The starting design was a nanobody directed at a nucleotidyltransferase from Rhodococcus. All structures and binding outcomes here are predictions, with no experimental measurements behind them.

Target: MDKSLLRFKSFCEEVLSICDEVGVTPIIYGSLAVRHYTGDESIPVNDLDFLVPDACLGSVLAILNDREIEHSFDSEWRSLILLKGGSKIELDSIELYHPGEHHFDCFDFFGLSLKVIGLTALKAVYDEAAFNDPENPSYKKKCDILRDVPESHLGVVDGPPAAG

Starting design: QVQLAESGGGLVQPGGSLRLSCSASGGDFDIALMGWYRQAPGKQRELVASIFVGGETITNYADSVKGRFTISRDNVEKRVYLEMNNLKPEDTAVYYCNAKIFLGQYWGQGTQVTVSS

Structure prediction before any mutation:
Amino acid sequence: MDKSLLRFKSFCEEVLSICDEVGVTPIIYGSLAVRHYTGDESIPVNDLDFLVPDACLGSVLAILNDREIEHSFDSEWRSLILLKGGSKIELDSIELYHPGEHHFDCFDFFGLSLKVIGLTALKAVYDEAAFNDPENPSYKKKCDILRDVPESHLGVVDGPPAAG
Amino acid sequence: QVQLAESGGGLVQPGGSLRLSCSASGGDFDIALMGWYRQAPGKQRELVASIFVGGETITNYADSVKGRFTISRDNVEKRVYLEMNNLKPEDTAVYYCNAKIFLGQYWGQGTQVTVSS
């Protein structure tokens, strides 16, 4: 594990605790999930991106307003952005960003067990992103390197419902 | 892939009304977030209204159209509507239907709305 990511551990624990208060387990996706499946540490991870059911974004926002965590909500993209100590964590609507399949994997993040988007779903996310924005070199790169990752049977175990 | 088609644009007098319609087809996914954007000549495309259905229905409006425009959605027919009332010359633009899914979005071809005396 790239030790530069250790800067997220305490903030990540805090976000997981907040999500637990509203009764949800957030699901990591984005660049950290790409690193998880590819093993490619050259993929930059500038923030942590989580999926949550859209219905809980308002509840999380209410908790943040009661605490000293800097945040903003993008109502256009249904994205809750949290900032602490120069680090960014994003909570995104699962219904917008990952409709459908609710297959998951898990991995260790500095002693935290993170739920992560399934490989098939992650491939679909970046396939669609690269199709919709073919001029974006980051989406194309992630799409290409994920294509070479073989599908795993580890994620065939029944998981929680898609709202997950 | 998702395909969007708009209709209902035209020429109208100030204070008049129009109803825009957008139909969505294709794709293997439920589309939770749809909306309307507009672009006037020489300006950037801007959000007009959006409607999200992922549990409760949530609508958002640009400040310039609140109280005059109403977005609604027929989930069975996969259509989204924009009811535009009390139209003003500044509402003149090409109106685009939009659908957001994954890390991307889809656009219709646009429909012209012209508010002129």

Numbering is sequential along each chain and follows no antibody scheme. The binder's CDR3 supplied much of the interface. Its Phe102 made a backbone hydrogen bond with target Leu96, and its Leu103 lay among target Tyr97, Val125, Tyr126, Ala129 and Tyr139. Binder Lys100 and Gln105 rested on target Trp77, the lysine also forming a salt bridge with target Glu76, while binder Tyr106 hydrogen-bonded to target Glu128. In CDR2, Phe52 covered target Asp54 and Arg78.

## Design 1

With Asp30Phe, Lys100His and Gln105Asn, predicted affinity fell sharply. No reliable pose emerged. The shorter side chains at 100 and 105 may have fallen short of target Glu76 and Trp77, but the replacements could not be judged separately.

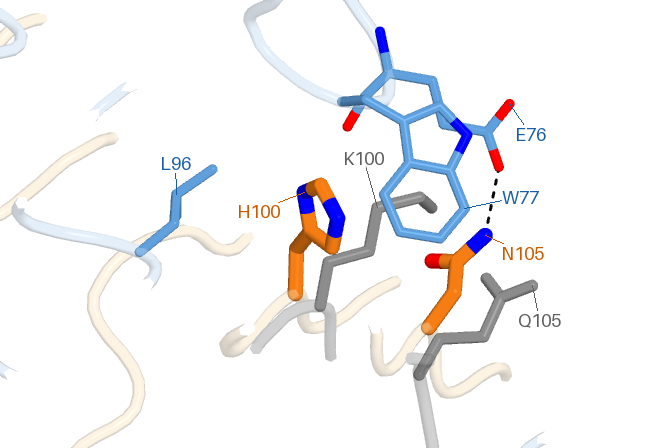
Lys100His and Gln105Asn near target Glu76 and Trp77, with old side chains gray, new ones orange and target residues blue. Each close-up shows one of several predicted models, with close polar atoms joined by dashes; some don't hold up in repeat predictions, and the text doesn't count them.

## Design 2

Judged against the working design, still the starting sequence, the Tyr106Trp variant's predicted hold was looser. Tryptophan kept the contact with target Asn132 but lost the hydrogen bond to target Glu128, suggesting that the tyrosine hydroxyl was worth more than a larger ring.

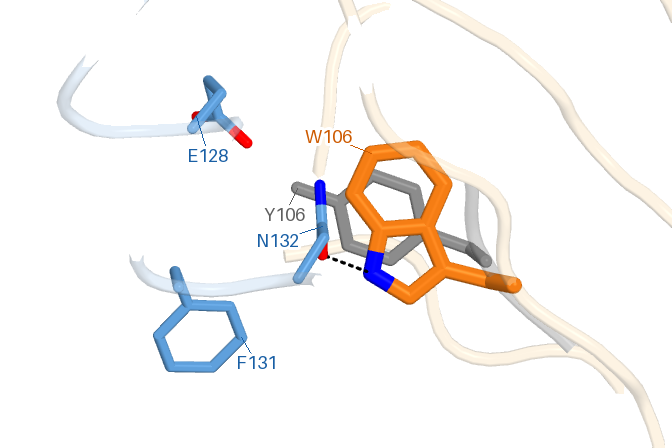
Tyr106Trp beside target Glu128, Phe131 and Asn132.

## Design 3

Swapping in Asp30Leu, Ile58His and Phe102Leu gave a much stronger predicted binder, which became the working design. Where isoleucine had only grazed the surface, binder His58 hydrogen-bonded to target Asp54 and lay against target Ala55. Binder Leu102 kept the backbone bond while trading target Pro99 for Tyr97 and Ala124, and binder Leu30 made no lasting contact. Either the new polar pairing or the fit of the smaller hydrophobic side chain could have helped, but neither was isolated.

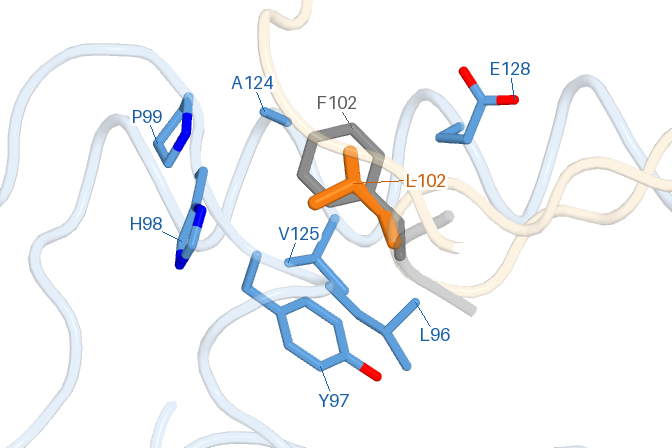
Phe102Leu among target Leu96, Tyr97, Pro99, Ala124 and Val125.

## Design 4

Leu30Lys, Leu33Thr, Leu103Ala and Gln105Tyr were flagged for a large predicted loss of affinity. The binder could not be placed with confidence. Alanine at 103 would remove most of the side chain that had met target Tyr97, Val125, Tyr126 and Ala129, a plausible cause, though the other replacements may have contributed.

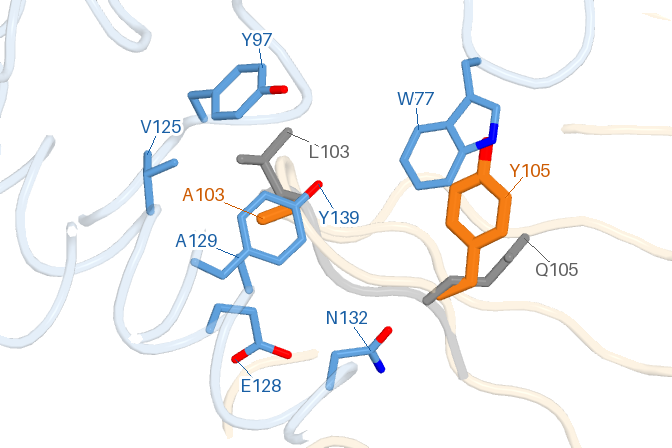
Leu103Ala and Gln105Tyr laid onto the earlier pose, near target Trp77, Tyr97 and Val125.

## Design 5

With Phe29Trp, Lys100Arg, Ile101His and Gln105Phe, computed affinity dropped steeply. Binder His101 gained hydrogen bonds to target Glu128 and the backbone of target His98, while positions 100 and 105 kept their partners. Binder positions 29 and 102 both lost target Ala124, the latter shifting toward target Tyr29 and Leu51. These mixed changes did not clearly explain so large a loss.

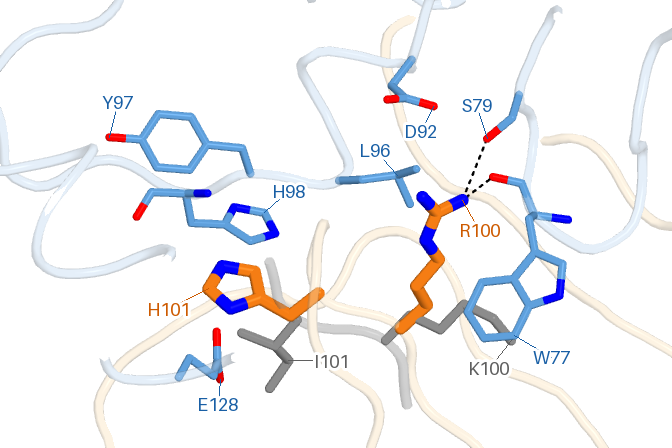
Lys100Arg and Ile101His with target Trp77, His98 and Glu128.

## Design 6

Beside the working design, the variant carrying Leu30Asn, Leu33Tyr, Leu103Arg and Tyr106Phe had a far looser modelled hold. Binder Arg103 formed salt bridges with target Asp49, Glu90 and Asp92, but gave up target Tyr126 and Ala129. The bridges may not have repaid the cost of burying a charge. Binder Phe106 also lacked the hydroxyl that had bonded to target Glu128, and binder His58 lost its hydrogen bond, so the cause remained uncertain.

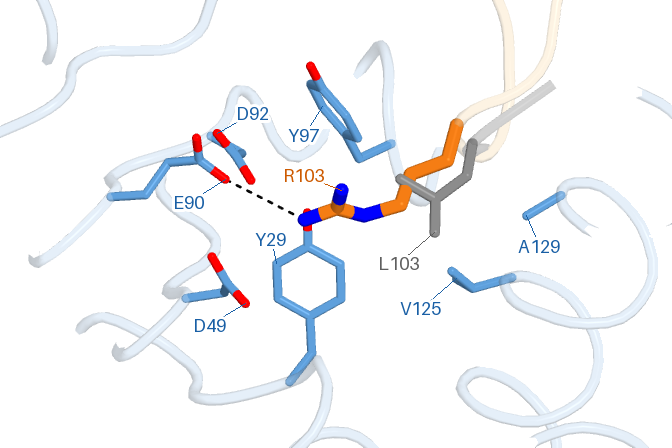
Leu103Arg with target Tyr29, Asp49, Glu90 and Asp92.

## Design 7

Bringing in Phe52Asn, Leu102Trp and Gln105Asn left a much weaker predicted binder. There was no dependable pose to inspect. Asparagine at 52 removed a ring that had spanned target Asp54, Arg78, Ser93, Glu95 and Leu96, and tryptophan may have been too bulky at 102.

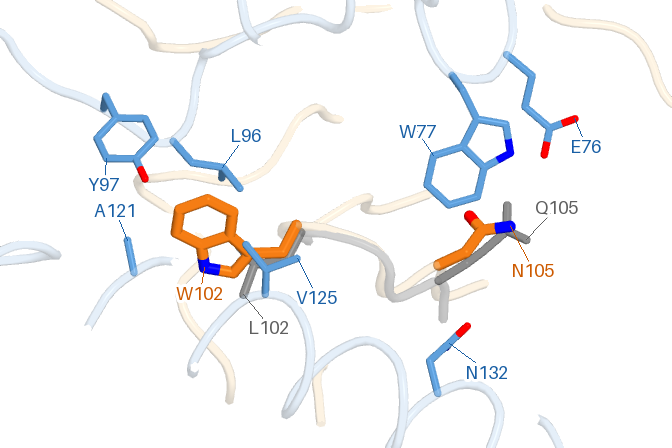
Leu102Trp and Gln105Asn near target Trp77, Leu96, Tyr97 and Val125.

## Design 8

Lys100Thr alone drew a flag for a large predicted affinity loss. The lysine had lain against target Trp77, and the variant found no convincing pose. A short, branched threonine probably could not replace that long chain, or its positive charge near target Glu76.

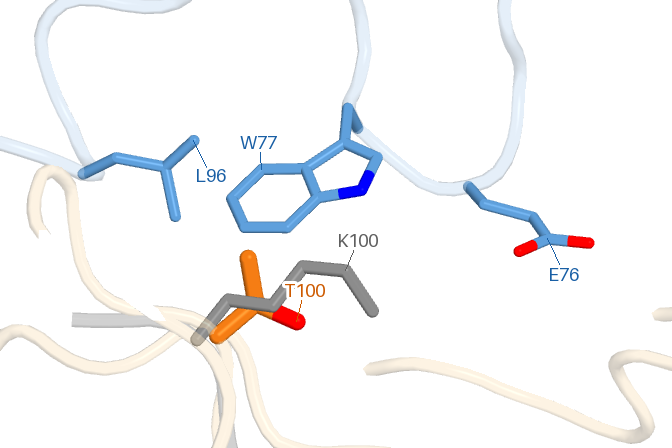
Lys100Thr laid onto the earlier pose, beside target Glu76, Trp77 and Leu96.

## Design 9

With Gly54Ser, predicted affinity rose, and the replacement was carried forward. Neither residue touched the target steadily. Elsewhere, binder Phe29 gained target His98 and binder Leu33 gained target Trp77 and Arg78, while binder His58 and Leu102 lost contacts. Serine may have restrained the CDR2 loop, but no direct contact explained the gain.

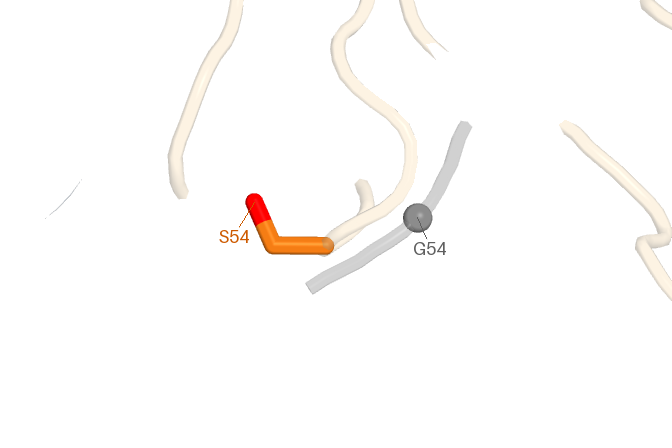
Gly54Ser, with the old binder laid onto the new pose and no target residue close enough to draw.

## Design 10

Relative to the working design, the Gly104Ala variant was expected to hold more loosely. The added methyl group met target Glu128 and Asn132, where glycine had made little contact. However, binder Phe29, Ala32 and Leu33 lost target His98, Glu95 and Trp77, respectively, so the local gain may have come at the expense of CDR1.

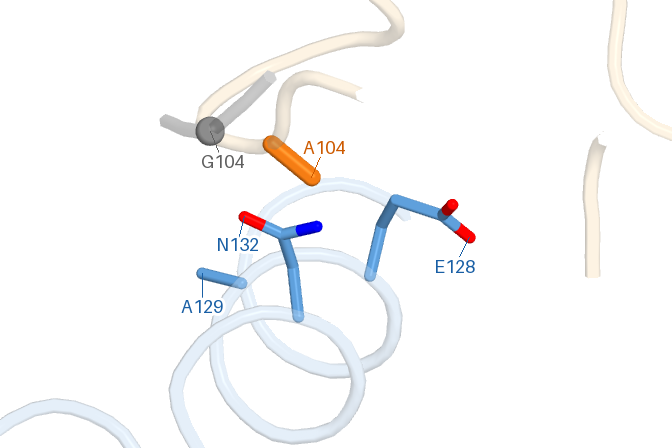
Gly104Ala beside target Glu128, Ala129 and Asn132.

## Design 11

Swapping in Phe29Ser, His58Ile and Gly104Ala left predicted binding about level with the working design, which was retained. Binder Ala104 again met target Glu128 and Asn132, Ser29 of the binder kept target Pro99, and its Ile58 leaned on target Arg78. Since the alanine alone had been unfavorable, its companions apparently offset the cost.

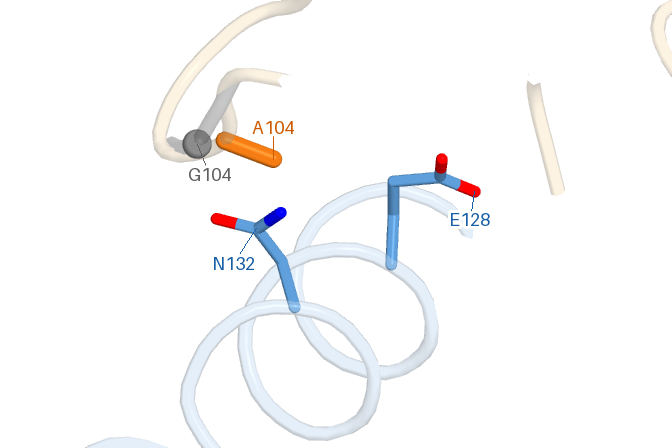
Gly104Ala with target Glu128 and Asn132.

## Design 12

Phe29Ser, Ala32Gly, Ile101Ser and Gly104Ala were flagged for a predicted affinity gain, and all entered the working design. Binder Ser101 hydrogen-bonded to target Glu128, which isoleucine had merely rested against, and binder Ala104 met target Glu128 and Asn132. The smaller residues at 29 and 32 largely withdrew, while binder Leu30 settled onto target Ala124 and Glu128. A hydroxyl suits a carboxylate, and a trimmed CDR1 may have accommodated the alanine, but the credit belonged to the combination.

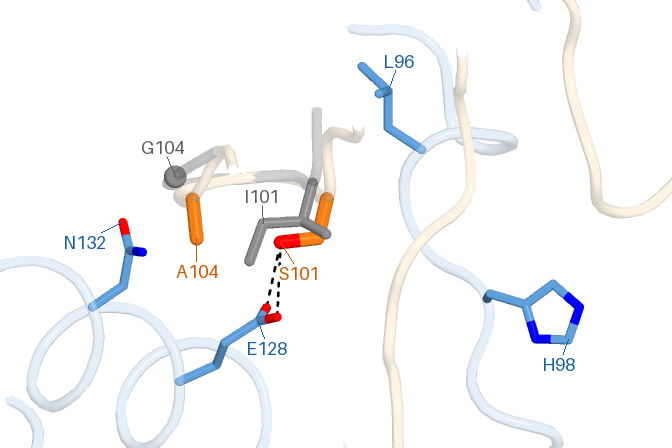
Ile101Ser and Gly104Ala near target His98, Glu128 and Asn132.

## Design 13

With Lys100Leu, modelled affinity fell. Leucine kept target Trp77 and added target Leu96, but binder Tyr37 lost its hydrogen bond to target Glu76, and binder Gln105 bonded to that glutamate instead of target Asn132. Extra hydrophobic contact seemingly could not substitute for lysine beside this acidic residue.

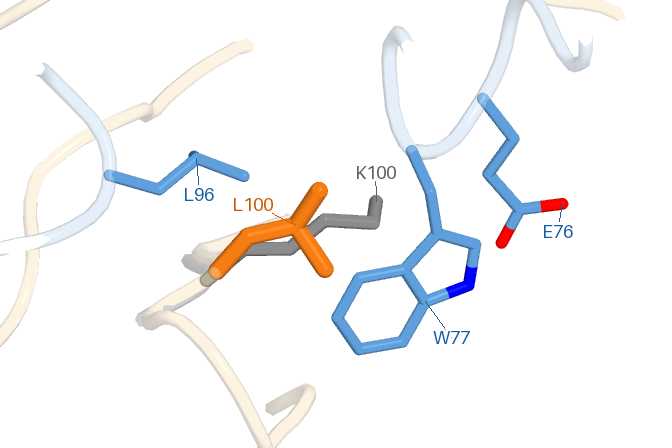
Lys100Leu beside target Glu76, Trp77 and Leu96.

## Design 14

Judged against the working design, the His58Ile variant's computed hold was about the same, and histidine stayed. Isoleucine still touched target Asp54 but lost the hydrogen bond to it, while binder Ser54 gained one to target His98. The histidine's bond thus appeared dispensable or replaceable in this setting.

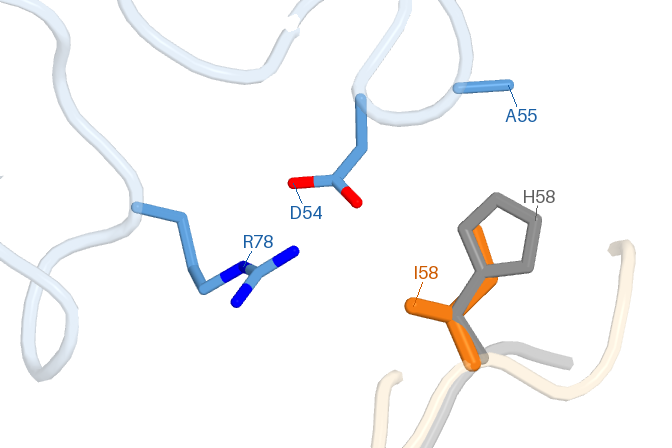
His58Ile near target Asp54, Ala55 and Arg78.

## Design 15

Introducing Leu33Gln, Lys100Thr and Ala104Glu produced a far weaker predicted binder. Each position kept its contacts, but binder Tyr37 lost its bond to target Glu76, and binder Leu47 parted from the same residue. Binder Glu104 put a negative charge against target Glu128, probably unfavorably, although Lys100Thr had been very costly alone and might account for the loss.

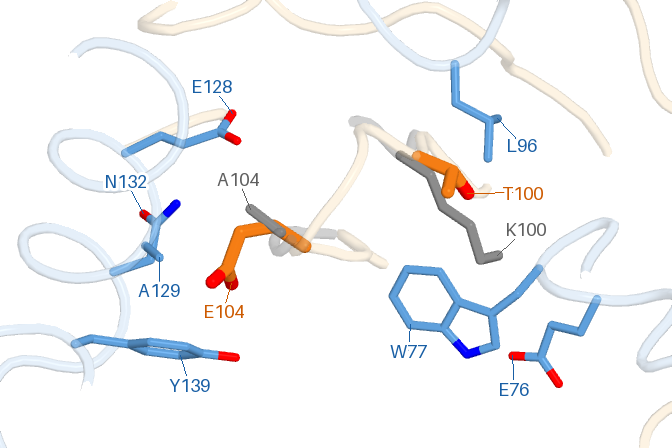
Ala104Glu and Lys100Thr with target Glu76, Trp77, Glu128 and Asn132.

## The final design and what the target favors

Design 12 was the best overall, with far stronger predicted binding than the start. It carried Phe29Ser, Asp30Leu, Ala32Gly, Gly54Ser, Ile58His, Ile101Ser, Phe102Leu and Gly104Ala.

Final design: QVQLAESGGGLVQPGGSLRLSCSASGGDSLIGLMGWYRQAPGKQRELVASIFVSGETHTNYADSVKGRFTISRDNVEKRVYLEMNNLKPEDTAVYYCNAKSLLAQYWGQGTQVTVSS

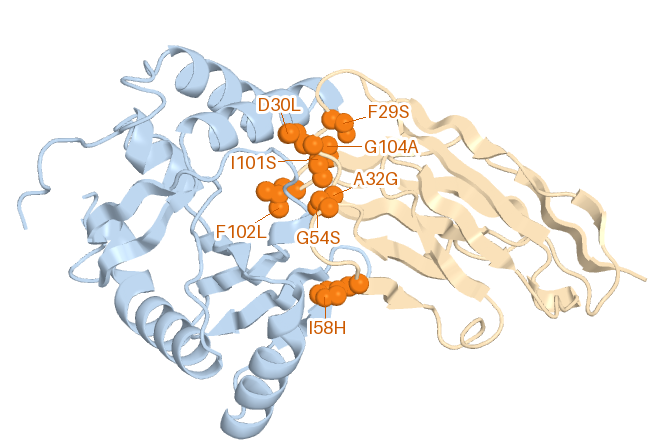
The final complex, with the target pale blue, the binder pale orange and side chains that differ from the start as orange spheres.

The predictions favored an interface centered on CDR3, with leucines at binder positions 102 and 103 against the hydrophobic surface around target Tyr97 and Val125. They preferred lysine at 100 along target Trp77 and tyrosine at 106 bonding to target Glu128, both supported by single replacements. Serine at 54 also helped alone, whereas serine at 101 and alanine at 104 were favored only together with smaller CDR1 residues. Binder Phe52 and Gln105 kept their places at the interface but were never varied alone, and position 58 accepted histidine or isoleucine.

The predictions argued against threonine or leucine at 100 and against losing the hydroxyl at 106. Less certainly, because these came in combinations, they disfavored asparagine at 52, tryptophan at 102, a tiny or charged residue at 103, and an acid at 104.